# Nanobody mutants against the pilus assembly protein TadE

The target is the pilus assembly protein TadE from Allocatelliglobosispora scoriae.

Target sequence: MMLLMFGLTSVVAVTRQLRCLDAARDVALAVARGEDPPTLPAGSSVRISRDGDQVVAVVSAAVSLPGGRLPELTVTARATAAVEVSDSGRGSST

Starting nanobody, numbered sequentially along the chain: QVQLQESGGGLVQAGGSLRLSCAASGNISSTKYMGWYRQAPGKEREFVAAISSSGGTLYADSVKGRFTISRDNAKNTVYLQMNSLKPEDTAVYYCASDVLSYWGQGTQVTVSS

The predicted pose of the binder on its target:
């Protein structure tokens, strides 16, 4: 029982992590290119920032355990996408 | 080049509401994403909400259900309706465009308890 619960939790957490990573990549690309954002998975959250010339998207999601006995786990994924640089690059001054 | 002008900030009691506006001018082709960020004293600037030109929205978890971002493409203006305000929402709110390349001057929002 305990090993099965641990194994199931691990599989659910990894699956959610991969979905969050895909979402984070999609958001980062959409924002960096000025395109419509993808539909995020239900129950997920997003943060958008910029680090230098890159858009950073962080997507987090809660993982509900089977049977609902434990508090939700949170998985987080981070992705970046390059911001397109303007051709007026000789004077990217403020 | 895009110029952004925020307005609508001020002092409000906890539980109150404010509506921020951000008018964009200049090369409006680069306003496909507009959004709001905020910075409280001594903290890093954080994401609040973003909206695409077609109306797709993204919200920070801390503001979901309380804040609503919208835009009027005819006026090239983005709004942030802030409801159920809390003292922790106190910050300077910045409008941003073009993947955080253009920023407004900021508008102070203060929520008293």
């Amino acid at each position: 029982m305990m090993l099965l619960m641990f194994g199931l939790t691990s599989v659910v957490a990894v699956t959610r992590q991969l979905r969050c990573l895909d979402a984070a990549r999609d958001v980062a690309l959409a924002v960096a290119r000025g395109e419509d954002p993808p539909t995020l998975p239900a129950g997920s959250s997003v943060r958008i920032s910029r680090d230098g010339d890159q858009v950073v998207a962080v997507v987090s999601a809660a993982v509900s355990l089977p049977g609902g006995r434990l508090p939700e786990l949170t998985v987080t994924a981070r992705a970046t996408a390059a911001v397109e640089v303007s051709d007026s690059g000789r004077g990217s001054s403020t | 080049q895009v110029q952004l002008q925020e307005s609508g900030g001020g002092l409000v009691q906890a539980g109150g509401s404010l509506r921020l506006s951000c008018a964009a001018s200049g090369n409006i082709s680069s306003t496909k994403y507009m959004g709001w960020y905020r910075q409280a004293p001594g903290k890093e600037r954080e994401f609040v909400a973003a909206i695409s030109s077609s109306g797709g929205t993204l919200y920070a978890d801390s503001v979901k259900g309380r804040f609503t971002i919208s835009r009027d493409n005819a006026k090239n203006t983005v709004y942030l309706q802030m409801n159920s305000l809390k003292p922790e929402d106190t910050a300077v709110y910045y409008c941003a465009s073009d993947v955080l390349s253009y920023w407004g001057q900021g508008t102070q929002v203060t929520v008293s308890s």

All structures and binding effects described here are computed predictions, not laboratory measurements.

## 1. Leu100Asn

The first mutation replaces the nanobody's Leu100, a CDR3 residue resting against target Ser49 and Arg50. Predicted affinity is essentially unchanged, and the starting sequence remains the working design. Asn100 touches only Arg50, while nanobody Leu58 gains contact with target Ile48. Leucine's hydrophobic bulk apparently adds little here.

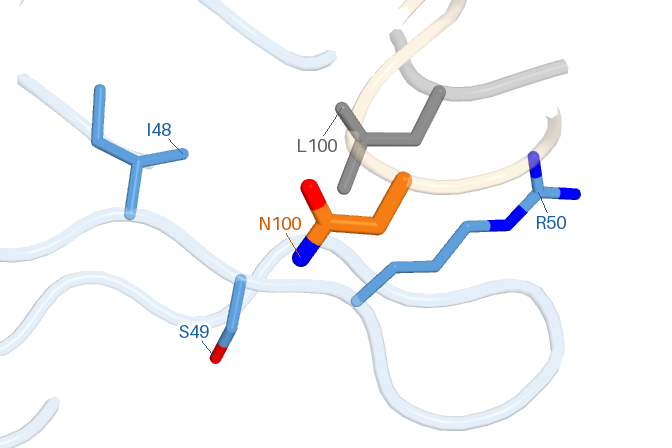
Leu100Asn beside target Ile48, Ser49 and Arg50, with the old side chain gray, the new one orange and target residues blue. Only one of the repeated predictions is pictured each time, with dashes for its possible hydrogen bonds; some don't hold up in repeat predictions, and the text doesn't count them.

## 2. Leu58Trp and Val99Met

Leu58 in CDR2 sits against target Pro37, Leu40 and Val46. Val99 in CDR3 touches target Val31, Ala32 and Val55, and its backbone hydrogen-bonds to Arg50. With both enlarged, predicted affinity is lower, and neither mutation is kept. The mutant cannot be placed reliably on the target. Either side chain may crowd its hydrophobic site.

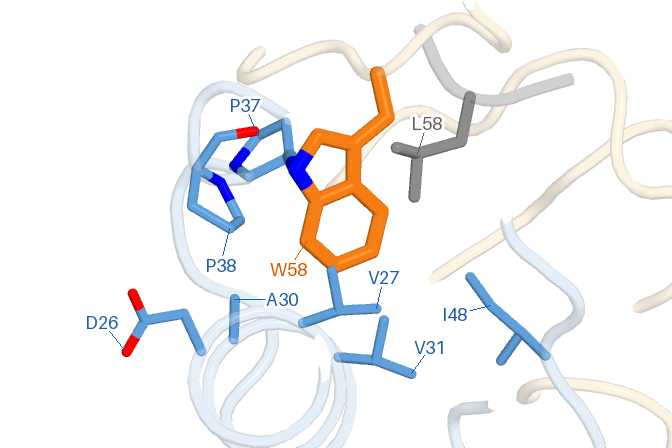
Leu58Trp with target residues including Val27, Pro37 and Ile48.

## 3. Ser52Gly and Leu100Tyr

This mutant removes the CDR2 serine that touches and hydrogen-bonds to target Asp36, and puts tyrosine where Leu100 meets target Ser49 and Arg50. It has lower predicted affinity and is set aside. Its binding geometry is too uncertain to show whether the lost serine, the new phenol or their combination is responsible.

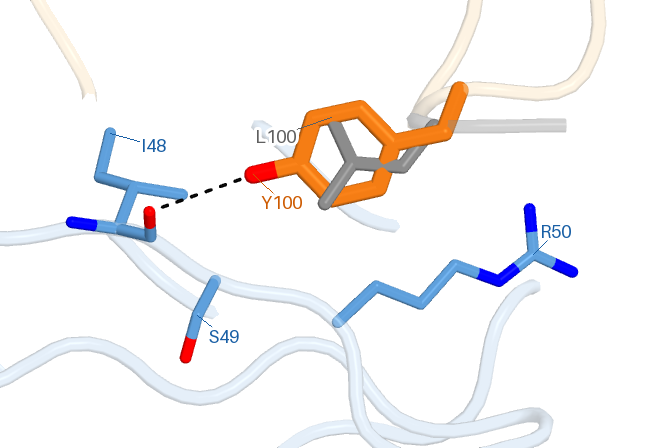
Leu100Tyr near target Ile48, Ser49 and Arg50.

## 4. Leu58Glu and Val99Leu

Glutamate replaces Leu58 against target Pro37, Leu40 and Val46, and leucine replaces Val99 against target Val31, Ala32 and Val55. Predicted affinity is much lower, so the working design stands. No dependable arrangement of the complex emerges. A charge among nonpolar residues is a plausible cause, although Leu99 could contribute.

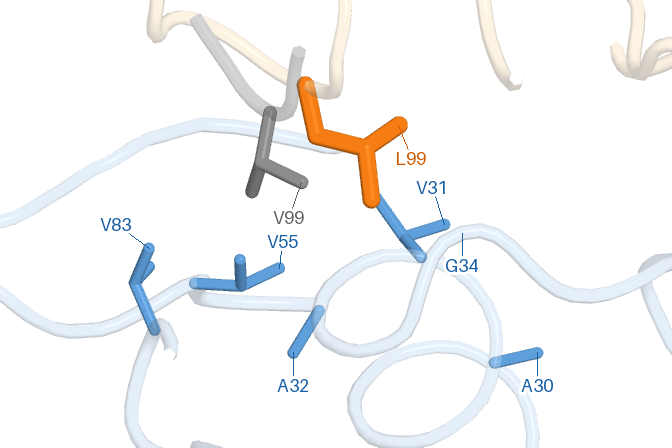
Val99Leu, laid onto the working design's pose, near target Val31, Ala32, Val55 and Val83.

## 5. Lys32Arg and Ser101Asn

Lys32 in CDR1 touches target Gly34, and Ser101 in CDR3 hydrogen-bonds to target Arg50. Changing both leaves predicted affinity about level, and the pair is not adopted. Arg32 hydrogen-bonds to the backbone of target Arg33, Asn101 touches Arg50 without a hydrogen bond, and nanobody Leu58 reaches target Ile48. The gains and loss may cancel, or each may matter little.

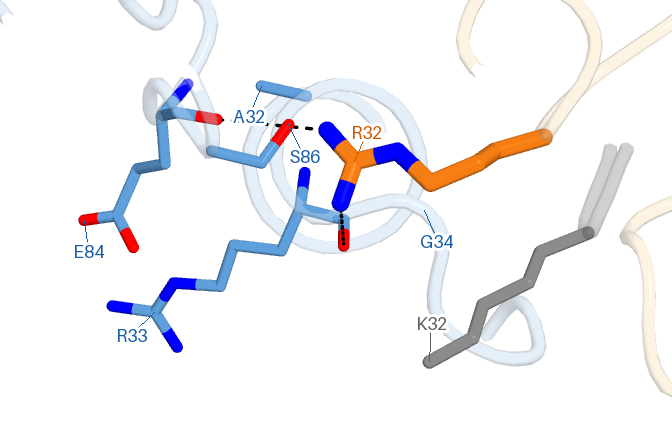
Lys32Arg near target Ala32, Arg33 and Gly34.

## 6. Tyr33Val and Ser54Asn

Tyr33 in CDR1 lies across target Val31, Gly34, Glu35 and Pro37 and hydrogen-bonds to the Glu35 backbone. Ser54 in CDR2 hydrogen-bonds to target Asp36. The double mutant's predicted affinity is lower, and it is dropped. The model cannot settle on how it binds. Valine probably cannot span the surface the ring covers, but Asn54 may share the cost.

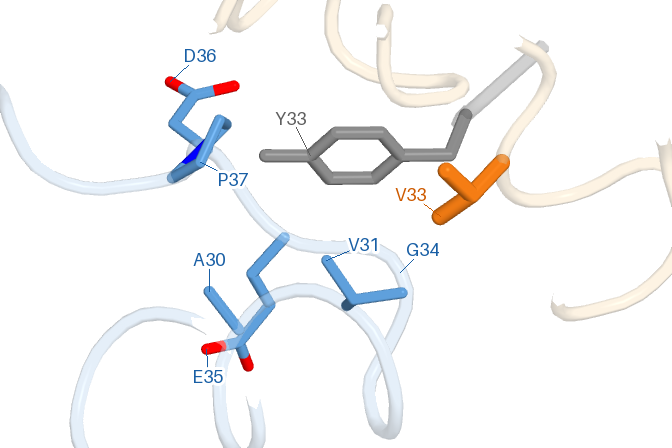
Tyr33Val beside target Val31, Gly34, Glu35 and Pro37.

## 7. Leu58Glu

Here the leucine facing target Pro37, Leu40 and Val46 becomes glutamate with no accompanying change. The result is much lower predicted affinity, and Leu58 stays. As in mutant 4, there is no trustworthy placement, and this mutation alone proves sufficient for a large predicted loss. A carboxylate on this hydrophobic patch would likely shed water without finding a compensating partner.

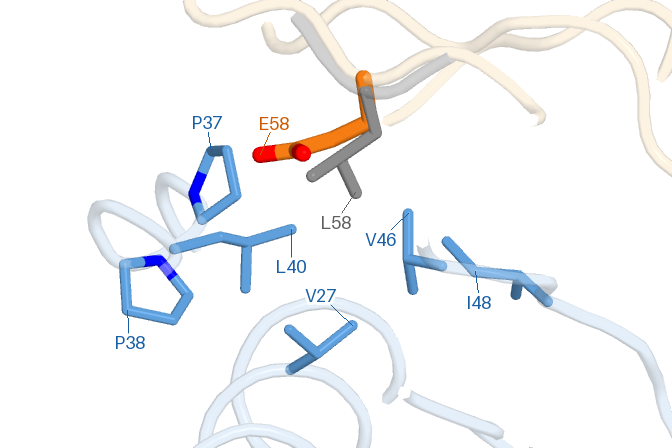
Leu58Glu, laid onto the working design's pose, among target Pro37, Leu40, Val46 and Ile48.

## 8. Ser52Gly

Ser52, which touches and hydrogen-bonds to target Asp36, now loses its side chain in a single mutant. Predicted affinity hardly moves, and the serine is retained. Gly52 only grazes target Asp36 and Pro37, and nanobody Tyr33 loses its contact and hydrogen bond with target Glu35. The backbone of nanobody Ser53 bonds to Asp36, perhaps compensating. Ser52Gly alone therefore does not account for mutant 3.

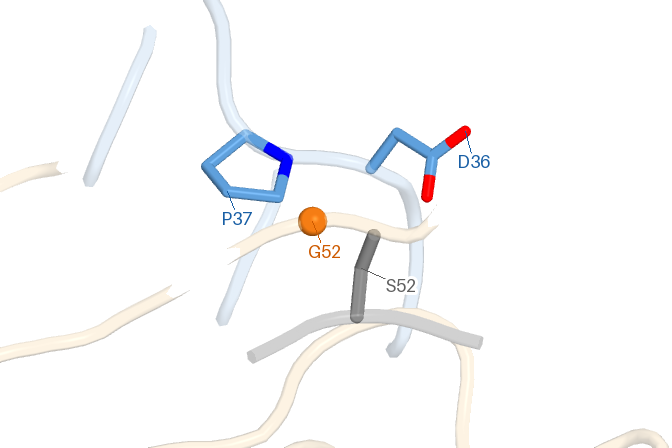
Ser52Gly next to target Asp36 and Pro37.

## 9. Thr31Asn

Thr31 in CDR1 makes no consistent contact with the target. With asparagine there, predicted affinity is higher, and this mutant becomes the working design. Asn31 also lacks a steady partner, and nanobody Val99 loses contact with target Val31. The contacts do not explain the gain, which might arise indirectly through the shape of CDR1.

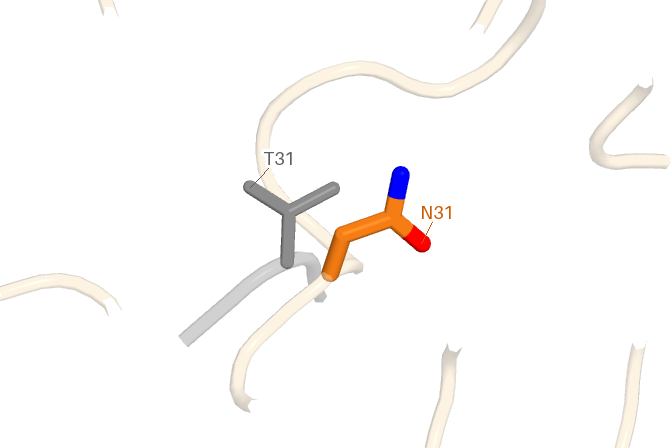
Thr31Asn, with no target residue close enough to be drawn.

## 10. Ser54Arg

Arginine takes the place of Ser54, a hydrogen-bond partner of target Asp36. Predicted affinity is comparable, and the working design keeps serine. Arg54 forms a salt bridge with Asp36, and the backbone of nanobody Asp98 bonds to target Arg50. Meanwhile, nanobody Leu58 leaves target Val46 and nanobody Lys64 loses its bond to the target Ser44 backbone. These losses may offset the new charge pair.

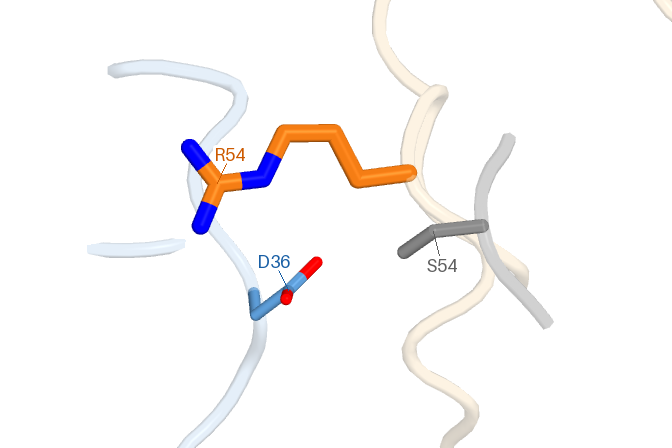
Ser54Arg beside target Asp36.

## 11. Tyr33Phe and Leu100Asn

Tyr33, which covers target Val31, Gly34, Glu35 and Pro37, loses its hydroxyl, while Leu100, against target Ser49 and Arg50, becomes asparagine. Lower predicted affinity rules out the pair. Phe33 keeps the ring contacts but not the hydrogen bond to the Glu35 backbone, and Asn100 touches only Arg50. Nanobody Gly56 gains a backbone bond to target Asp36, and nanobody Val99 regains target Val31.

Since Leu100Asn was neutral in the starting design, the missing hydroxyl is the likelier cause. That is tentative, because mutant 8 lost the same bond without a net penalty.

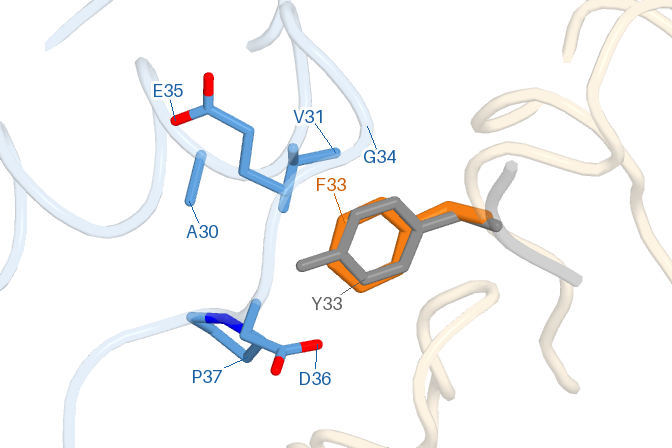
Tyr33Phe against target Val31, Gly34, Glu35 and Pro37.

## 12. Ser52Thr and Gly56Arg

In CDR2, Ser52 hydrogen-bonds to target Asp36, and Gly56 brushes target Asp36 and Pro37. Enlarging both gives much lower predicted affinity, and neither change is carried forward. The docking of this mutant is unresolved. There may be little room against this target loop, or CDR2 may need glycine's flexibility, but the mutations are not separated.

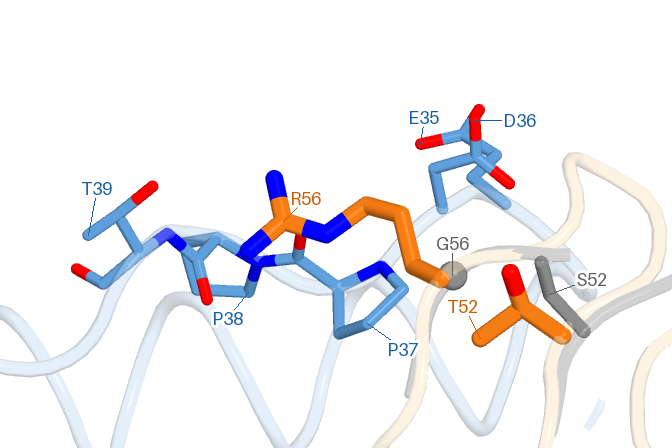
Ser52Thr and Gly56Arg, laid onto the working design's pose, along target Glu35 to Thr39.

## 13. Asn31Thr and Ser54Arg

Asn31, which has no steady target partner, reverts to threonine, and arginine replaces the Ser54 bonded to target Asp36. Predicted affinity is lower, leaving the working design in place. Thr31 has no steady contact either, Arg54 touches Asp36 without a salt bridge, and nanobody Val99 gains target Val55. This mutant differs from the neutral mutant 10 only at position 31, which again supports asparagine there.

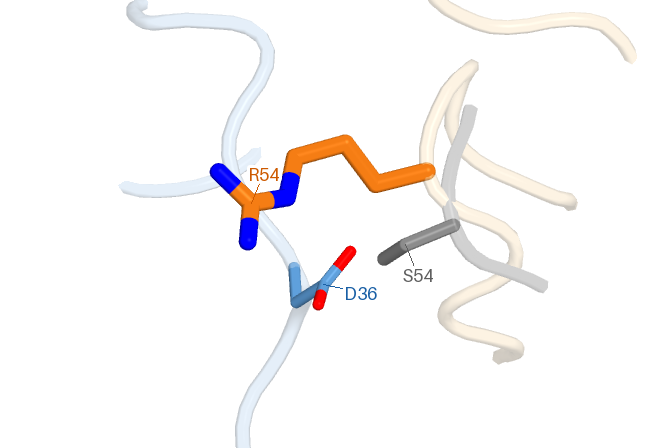
Ser54Arg with target Asp36.

## 14. Leu100Phe

Phenylalanine replaces Leu100 beside target Ser49 and Arg50. This mutant has higher predicted affinity and takes over as the working design. Phe100 meets target Val31 and Ile48 instead. The backbone of nanobody Asp98 gains a bond to target Arg50, while nanobody Lys64 loses its bond to target Ser44.

The ring probably reaches hydrophobic surface that leucine and asparagine miss. Tyrosine's hydroxyl may suit that surface poorly, although mutant 3 did not test it alone.

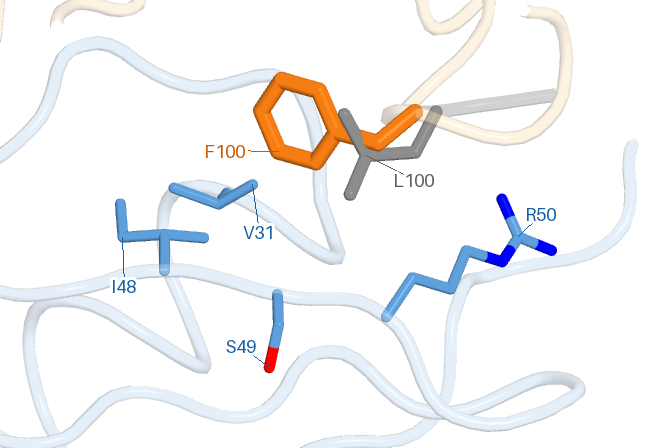
Leu100Phe among target Val31, Ile48, Ser49 and Arg50.

## 15. Tyr33Leu

In the working design, Tyr33 contacts target Val31, Gly34 and Glu35 and hydrogen-bonds to the Glu35 backbone. With leucine, predicted affinity is much lower, so tyrosine stays. Leu33 touches Val31, Gly34 and Pro37 but not Glu35, and the nanobody shifts on the target. Nanobody Ser52 presses closer to target Asp36, while nanobody Asp98 loses its bond to target Arg50. Together with the valine and phenylalanine mutants, this suggests that the ring and hydroxyl both help position the nanobody.

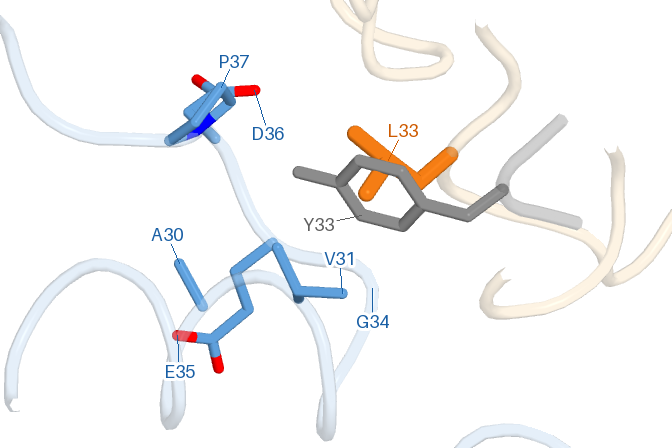
Tyr33Leu near target Val31, Gly34, Glu35 and Pro37.

## 16. Val99Thr and Ser101Ala

Val99 now touches target Val83 and bonds through its backbone to target Arg50, which also hydrogen-bonds to nanobody Ser101. With threonine and alanine at these positions, predicted affinity is higher, and both join the working design. Thr99 keeps the backbone bond and contacts target Val31, whereas Ala101 only skims Arg50. Threonine may fit by preserving valine's size and branching, and the serine's bond seems dispensable. Neither mutation can be credited individually.

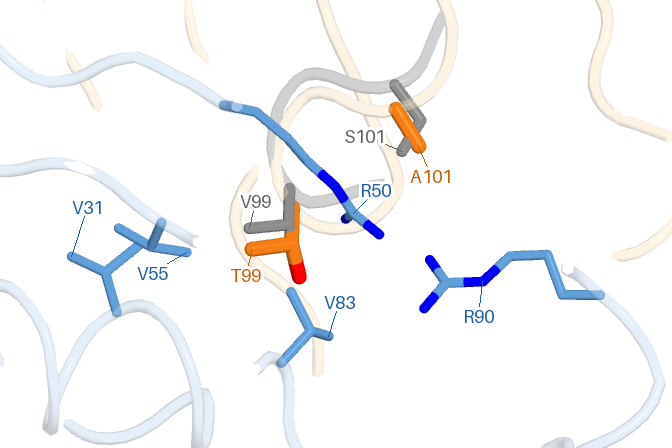
Val99Thr and Ser101Ala near target Val31, Arg50, Val55 and Val83.

## What the predictions favor against TadE

The best design carries Thr31Asn, Val99Thr, Leu100Phe and Ser101Ala. Its predicted affinity is much higher than that of the starting nanobody, and its interface is modelled with moderate confidence.

Final sequence: QVQLQESGGGLVQAGGSLRLSCAASGNISSNKYMGWYRQAPGKEREFVAAISSSGGTLYADSVKGRFTISRDNAKNTVYLQMNSLKPEDTAVYYCASDTFAYWGQGTQVTVSS

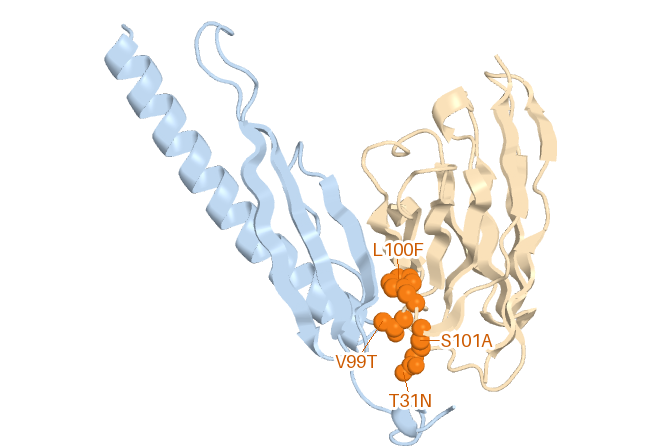
The final complex, with the target pale blue, the nanobody pale orange and side chains that differ from the start as orange spheres.

Along the target strand from Ser45 to Arg50, the predictions favor hydrophobic and aromatic cover. Nanobody Tyr37, Phe47, Leu58 and Phe100 converge on target Ile48. Tyr37 also bonds to its backbone, and the nanobody backbone at Asp98 and Thr99 bonds to target Arg50. Nanobody Asp61 and Lys64 meet target Ser45 and Ser44, respectively, although these framework positions, like 37 and 47, are never varied.

Over target Val31 to Pro37, the predictions favor tyrosine at nanobody position 33, with small serines at 52 and 54 bonding to target Asp36. Glycine at 52 or arginine at 54 is tolerated alone but adds nothing. Asparagine is preferred at 31 for reasons the contacts do not reveal, and Thr99 and Ala101 are supported as a pair.

The clearest changes to avoid are a negative charge at nanobody position 58 and leucine in place of Tyr33. Extra bulk at 52 and 56, or at 58 and 99, is also disfavored, though that evidence comes only from double mutants.